# Fitting a nanobody to an ABM domain-containing protein

The binder covers a short helix, the loop before it and a nearby strand residue on an ABM domain-containing protein from Methanobacterium. This surface mixes charged side chains with threonines and aromatic rings.

Target sequence: MVHVLGQLKLESYTKWKTFFDERSATRKESGSKEAHLFRNLDDQNEVMILFEWDNIENARKYMESDNLRKYLQNAGAQIINITYLDEQETTV

Starting nanobody: QVQLQESGGGLVQAGGSLRLSCVASGRSASLDNTVWFRQAPGKERKFVAAINPLESDYAESVKGRFTISRDNAKNTVHLQMNSLKPEDTAVYYCHSFDIILGEVYWGKGTQVTVSS

In silico complex, binder last:
Amino acid sequence: MVHVLGQLKLESYTKWKTFFDERSATRKESGSKEAHLFRNLDDQNEVMILFEWDNIENARKYMESDNLRKYLQNAGAQIINITYLDEQETTV
Amino acid sequence: QVQLQESGGGLVQAGGSLRLSCVASGRSASLDNTVWFRQAPGKERKFVAAINPLESDYAESVKGRFTISRDNAKNTVHLQMNSLKPEDTAVYYCHSFDIILGEVYWGKGTQVTVSS
């Protein structure tokens, strides 16, 4: 289990959210286990998504694919950054 | 098999108005998450307006002139287009995702032509 933090800039949140939800089945088939969506309080057209992925190989295959890049363009999303994370600790 | 049907397009003079409708072929299909696009000849398809249960949004080029709305009683999404310009000439498509059914719908488009 690995985590992936995606940061996106959006043309329209409302448009993008429809396409993000539409892609949920594809993410799950690719190894995604969970996604936590955050919207930047200082810029409503910027989001962060914290994914849990089954393994790093599947995560990279999905996140670095040309298919995803094209899909994001159609959804009006630009990737700011993608970071692959190994969780160290969950605490209070 | 569910399809979206756009209607309300036509020829109109600059400054005029049109009201587009997007209807699903089946009462079970939800239009809660609907996006309007347009495509001019030889151009790529461009975002116009989007609606979901919480909010609506518009491309900058249409803000203040276009209004997207949903009529749940008729299971219909509308695009009210006011102060039309020749630059608004395009085929207009609706796209919807039914989050409960997990189903994607596209319409075949309706032509809007704005003469000067």

All structures and binding effects here come from computation rather than measurement. Numbering is sequential along each chain, not by an antibody scheme. Each step mutates the incumbent, the best binder so far.

## Step 1: glutamate 55 to asparagine

Can a neutral amide replace Glu55 in the binder's CDR2 loop, which forms a salt bridge with target Arg39?

Prediction: The variant ranks worse. Asn55 only grazes target Thr14, so the lost charge pairing is the likely cost.

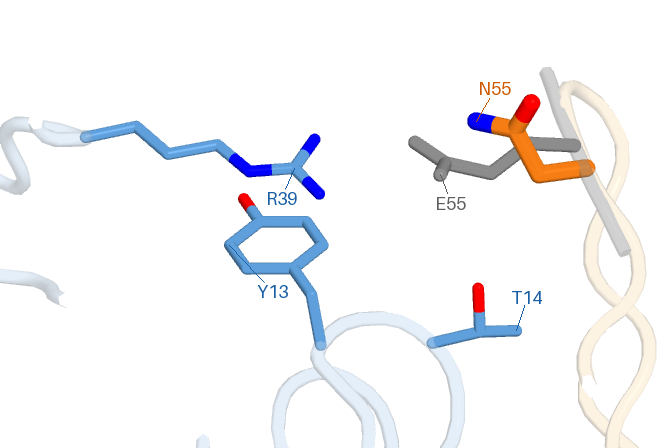
Glutamate 55 (gray) to asparagine (orange), with target Tyr13, Thr14 and Arg39 in blue. These views use one predicted model apiece and draw its polar contacts as dashes; the text counts only contacts that most of the models share.

## Step 2: asparagine 33 to isoleucine, valine 35 to alanine, aspartate 57 to tyrosine, isoleucine 99 to leucine

Asn33 brushes target Thr18, Val35 meets target Lys15 and Thr18, Asp57 hydrogen-bonds to target Ser12, and Ile99 rests against target Asp21. What if all four change?

Prediction: The mutations are predicted to destabilize the complex greatly, leaving no reliable pose. Losing Asp57's hydrogen bond may contribute.

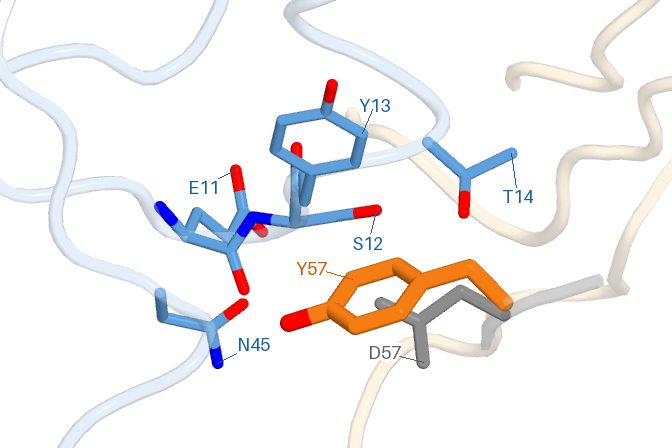
Aspartate 57 to tyrosine, overlaid on the earlier pose near target Ser12, Tyr13 and Thr14.

## Step 3: phenylalanine 97 to tyrosine

Phe97, in CDR3, lies against target Asp21 and Glu22. Does adding a hydroxyl matter?

Prediction: It is predicted to be harmless, but the incumbent stays. Tyr97 preserves the packing and hydrogen-bonds to target Asp21's backbone without evident benefit.

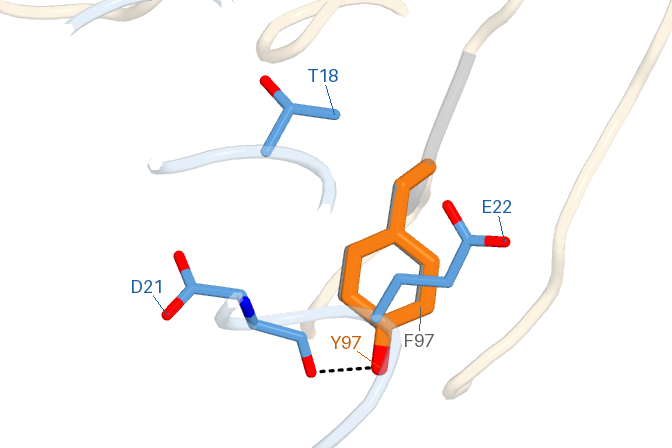
Phenylalanine 97 to tyrosine, beside target Thr18, Asp21 and Glu22.

## Step 4: serine 56 to proline

What does proline do in place of CDR2's Ser56, which skims target Thr14?

Prediction: It is predicted to weaken binding sharply. No dependable pose emerges, perhaps because proline distorts the backbone between the binder's Glu55 and Asp57.

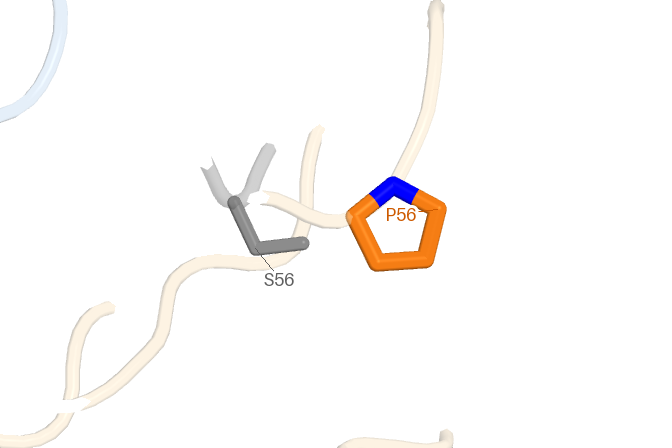
Serine 56 to proline, with no target residue close enough to draw.

## Step 5: asparagine 33 to histidine

Asn33, in CDR1, makes faint contact with target Thr18. How does a polar ring compare?

Prediction: The variant ranks about the same and is not kept. His33 touches that threonine just as lightly, although binder Glu55 gains packing against target Thr14.

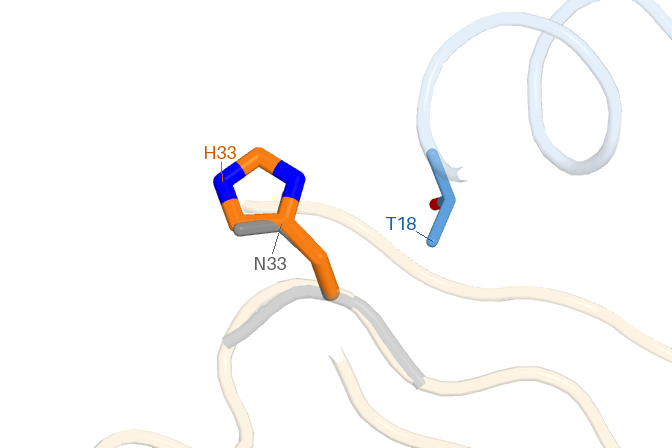
Asparagine 33 to histidine, beside target Thr18.

## Step 6: valine 35 to tyrosine, serine 56 to valine, phenylalanine 97 to alanine, isoleucine 99 to asparagine

Val35 meets target Lys15 and Thr18, and Ser56 skims target Thr14. Phe97 and Ile99 share target Asp21, with Phe97 also covering its neighbor Glu22. What follows from replacing them?

Prediction: The predicted effect is strongly negative, and the pose is uncertain. Removing Phe97's ring is one plausible cause.

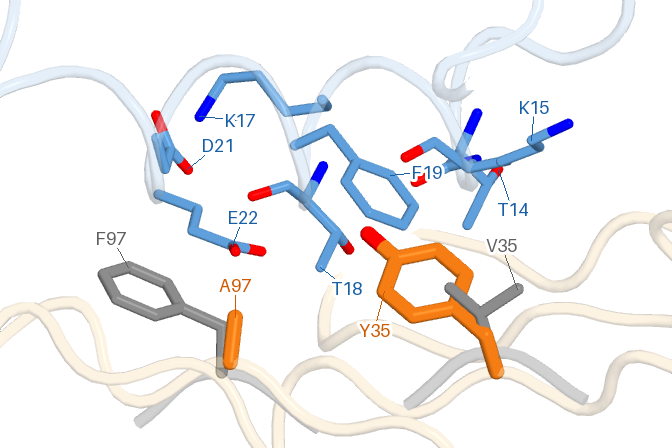
Valine 35 to tyrosine and phenylalanine 97 to alanine, overlaid on the earlier pose near target Lys15, Thr18 and Glu22.

## Step 7: asparagine 33 to glutamine, valine 35 to tyrosine, aspartate 57 to serine, histidine 95 to isoleucine

Asn33 and Val35 adjoin target Thr18, Asp57 hydrogen-bonds to target Ser12, and His95 contacts target Phe19 and Glu22. How does this combination fare?

Prediction: It ranks far worse and cannot be placed confidently. Tyrosine may crowd the target helix where valine fits.

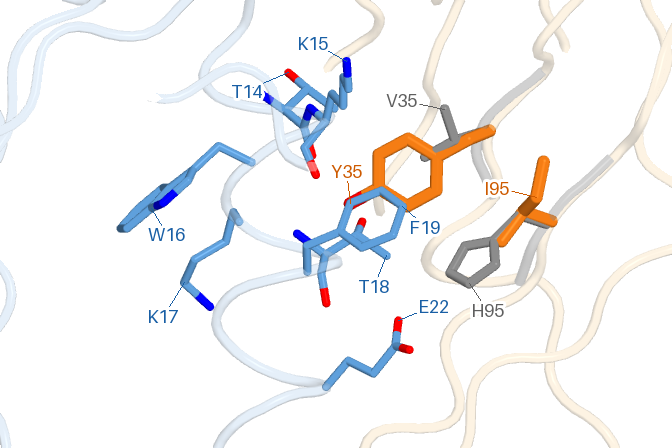
Valine 35 to tyrosine and histidine 95 to isoleucine, overlaid on the earlier pose near target Lys15, Phe19 and Glu22.

## Step 8: asparagine 52 to aspartate, serine 56 to threonine, phenylalanine 97 to leucine, valine 104 to glycine

Asn52 and, faintly, Ser56 touch target Thr14, while Phe97 and Val104 share target Glu22. What if both areas change?

Prediction: The set is predicted to be very harmful. No trustworthy pose remains, possibly because the smaller CDR3 side chains sacrifice packing.

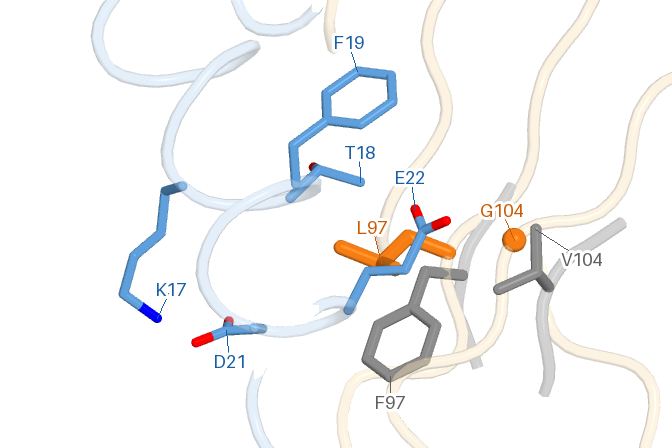
Phenylalanine 97 to leucine and valine 104 to glycine, overlaid on the earlier pose near target Asp21 and Glu22.

## Step 9: phenylalanine 97 to methionine

Can a flexible hydrophobic chain replace Phe97 against target Asp21 and Glu22?

Prediction: Methionine is predicted to weaken binding greatly, and its contacts are unresolved. Since tyrosine is tolerated, a flat aromatic ring probably matters more than hydrophobicity alone.

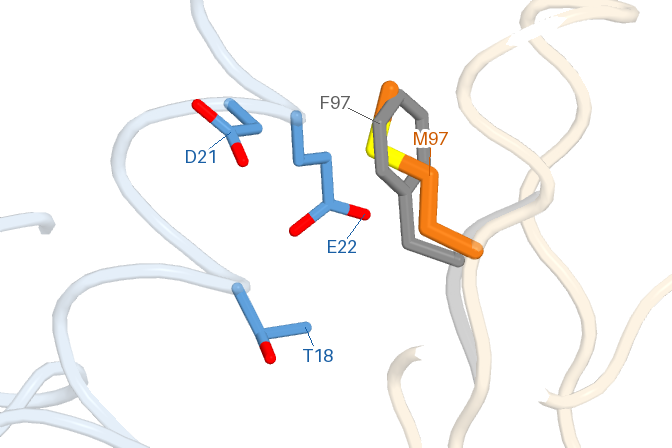
Phenylalanine 97 to methionine, with target Thr18, Asp21 and Glu22.

## Step 10: serine 56 to glycine

Ser56 scarcely reaches target Thr14. What happens without its side chain?

Prediction: The predicted effect is negative. Gly56 makes no lasting target contact. Proline also ranks worse, suggesting that serine supports the loop's shape.

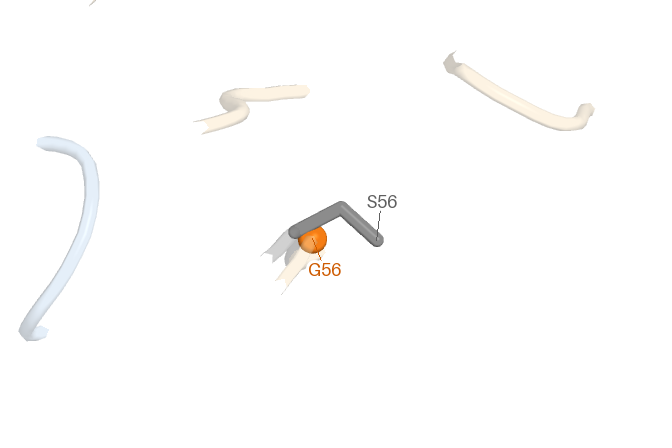
Serine 56 to glycine, with no target residue near enough to show.

## Step 11: asparagine 52 to isoleucine, leucine 54 to arginine, isoleucine 99 to lysine, valine 104 to alanine

Asn52, Ile99 and Val104 rest against target Thr14, Asp21 and Glu22 respectively, while Leu54 lacks a steady partner. How do their replacements compare?

Prediction: Together they are predicted to strengthen binding, giving a new incumbent. Ile52 spans target Tyr13, Thr14 and Lys17. Lys99 forms a salt bridge with target Asp21, despite the like charge of target Lys17 nearby. Ala104 retains contact with target Glu22, and Arg54 remains unengaged.

Elsewhere, binder Glu55 gains a hydrogen bond to target Thr14, and binder Phe47 leaves target Glu11. Broader packing and the new salt bridge may both help, but neither is isolated.

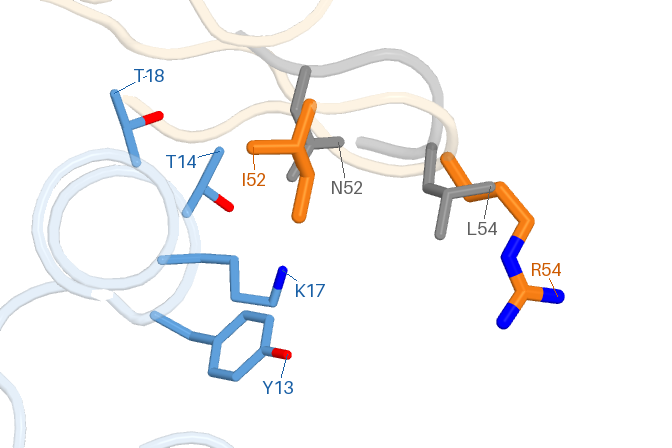
Asparagine 52 to isoleucine and leucine 54 to arginine, with target Tyr13, Thr14 and Lys17.

## Step 12: alanine 50 to glycine

Ala50, in CDR2, presses against target Thr14 and Lys15. What does removing its methyl group do?

Prediction: The mutation is predicted to stabilize the complex and is kept. Gly50 merely grazes target Thr14, and binder Glu55 loses its hydrogen bond there. However, binder Asp57 now packs against target Ser12 and hydrogen-bonds to target Thr14 and the Tyr13 backbone. The freed space probably lets Asp57 settle closer.

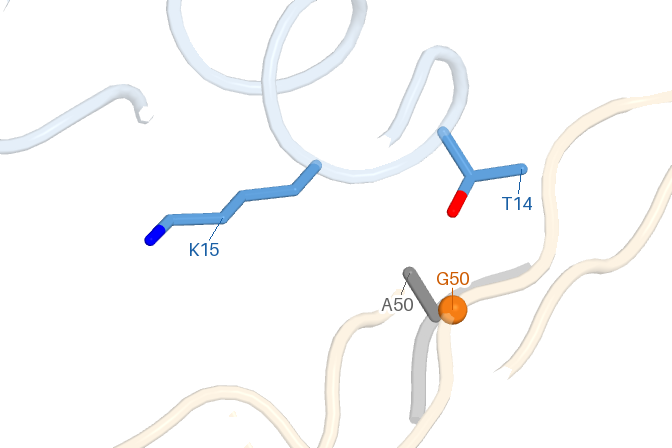
Alanine 50 to glycine, beside target Thr14 and Lys15.

## Step 13: glycine 50 to aspartate, isoleucine 51 to glutamine, serine 56 to histidine, alanine 104 to phenylalanine

Gly50, Ile51 and Ser56 brush target Thr14, and Ala104 meets target Glu22. What comes of replacing them?

Prediction: The variant ranks far worse, with no convincing pose. Added bulk at 50 or 104 may obstruct close approach.

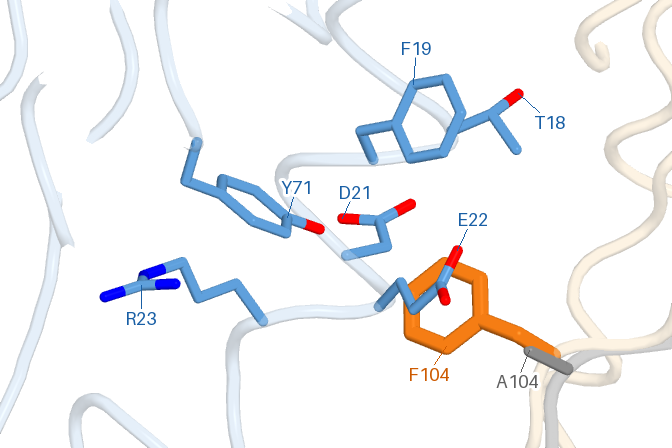
Alanine 104 to phenylalanine, overlaid on the earlier pose near target Asp21, Glu22 and Arg23.

## Step 14: asparagine 33 to serine, glycine 50 to arginine, phenylalanine 97 to leucine, lysine 99 to aspartate

Asn33 now packs against target Thr18, Gly50 skims target Thr14, and Phe97 and Lys99 engage target Asp21. What if sizes and charges shift?

Prediction: The mutations are predicted to destabilize the complex severely. The pose is unresolved, but ring loss, crowding at 50 and repulsion between binder Asp99 and target Asp21 are all plausible.

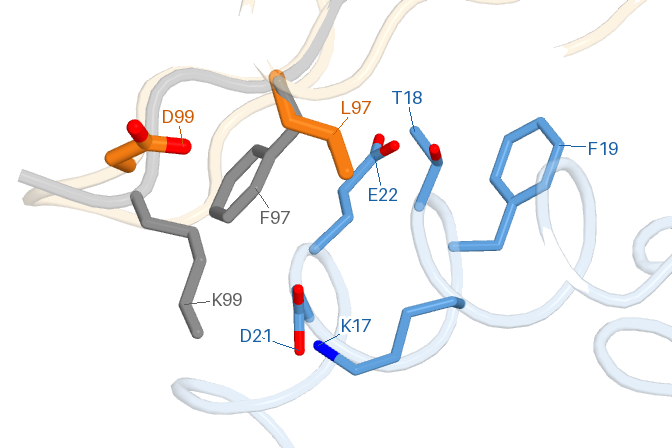
Phenylalanine 97 to leucine and lysine 99 to aspartate, overlaid on the earlier pose near target Lys17, Asp21 and Glu22.

## Step 15: alanine 29 to serine, glycine 50 to alanine, isoleucine 52 to asparagine, alanine 104 to valine

Ala29 has no regular partner, Gly50 grazes target Thr14, Ile52 spans target Tyr13, Thr14 and Lys17, and Ala104 meets target Glu22. How does this partial reversion fare?

Prediction: It is predicted to weaken binding. Ala50 regains its packing, Val104 still meets target Glu22, and Ser29 stays unengaged. Asn52 reaches only target Thr14, while binder Asp57 loses its bonds to target Tyr13 and Thr14, probably undoing earlier gains.

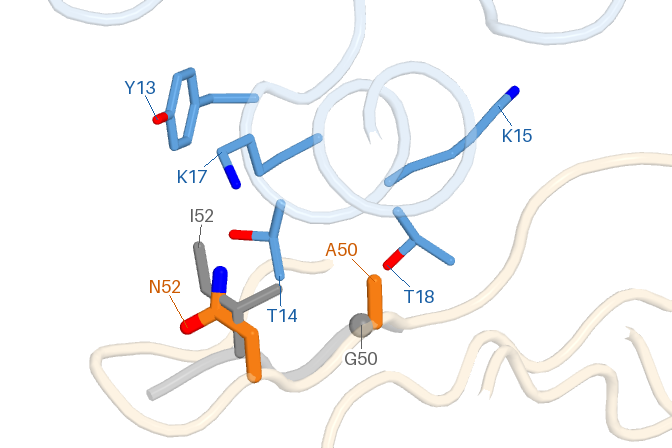
Isoleucine 52 to asparagine and glycine 50 to alanine, with target Tyr13, Thr14, Lys15 and Lys17.

## Step 16: serine 30 to arginine, histidine 95 to tyrosine, aspartate 98 to asparagine, glycine 102 to lysine

His95 rests against target Phe19 and hydrogen-bonds to target Glu22, while the other three lack steady contacts. What does changing them bring?

Prediction: The variant ranks better and becomes the incumbent. Tyr95 gives up the hydrogen bond but covers target Thr18 and Phe19, and the others remain unengaged. Target Asp21 loses binder Lys99 and gains a hydrogen bond from binder Asn33. Wider aromatic packing or added positive charge may explain the gain.

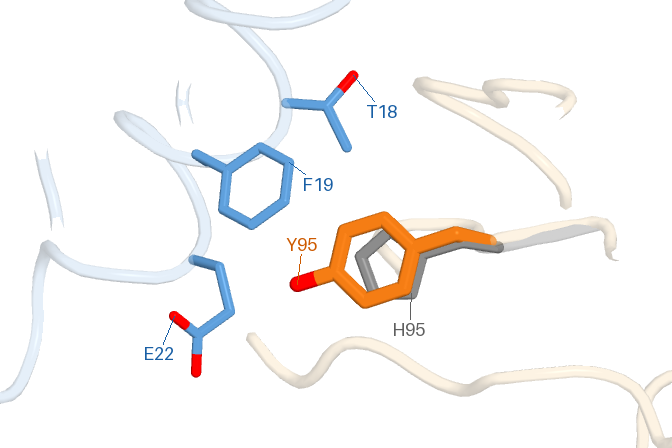
Histidine 95 to tyrosine, beside target Thr18, Phe19 and Glu22.

## Step 17: isoleucine 52 to asparagine, proline 53 to arginine, tyrosine 95 to histidine, alanine 104 to valine

Ile52 covers target Tyr13, Thr14 and Lys17, Tyr95 covers target Thr18 and Phe19, and Ala104 meets target Glu22. What if they change alongside the unengaged Pro53?

Prediction: The predicted effect is negative. Asn52 makes only glancing contacts, and Arg53 finds no steady partner. His95 bonds to target Glu22 but misses target Phe19, while Val104 shifts to target Asp21. Binder Asn33 changes partners, and binder Phe37 leaves target Lys15. Poorer packing is the likely cost.

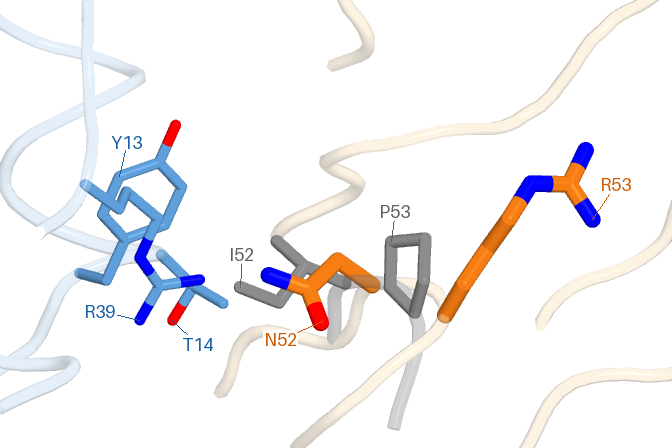
Isoleucine 52 to asparagine and proline 53 to arginine, with the old binder overlaid on the new pose near target Tyr13, Thr14 and Arg39.

## What does this target want from a binder?

The best design comes from step 16, includes the mutations of steps 11 and 12, and ranks far better than the start, with a confidently modelled interface.

Final nanobody: QVQLQESGGGLVQAGGSLRLSCVASGRSARLDNTVWFRQAPGKERKFVAGIIPRESDYAESVKGRFTISRDNAKNTVHLQMNSLKPEDTAVYYCYSFNKILKEAYWGKGTQVTVSS

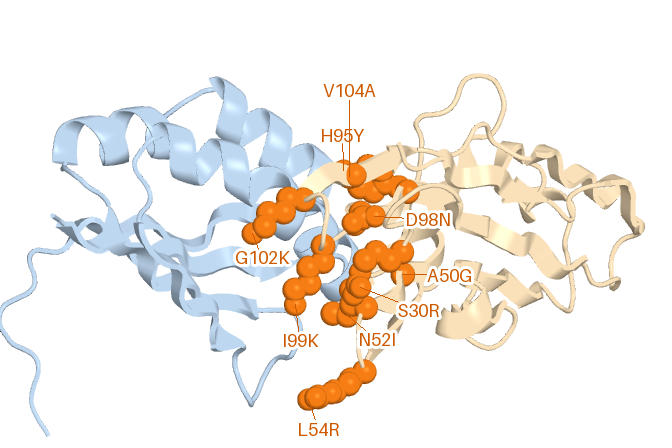
The final complex, with the target pale blue, the binder pale orange and side chains differing from the start as orange spheres.

The predictions favor hydrophobic and aromatic packing along the target helix: Ile52 across target Tyr13, Thr14 and Lys17, Tyr95 over target Thr18 and Phe19, and phenylalanine or tyrosine at 97 against target Asp21 and Glu22. The binder's compact Val35 and Ala104 and framework Phe37 and Phe47 complete this surface. Support for Ile52, Tyr95 and Ala104 comes only from combined mutations.

They also favor polar anchors: Glu55 paired with target Arg39, and Asp57 bonded along target Ser12 to Thr14, with Gly50 apparently making room. They argue against losing the charge at 55, removing the ring at 97, placing proline or glycine at 56, enlarging 50 and, less certainly, adding bulk at 35 or 104.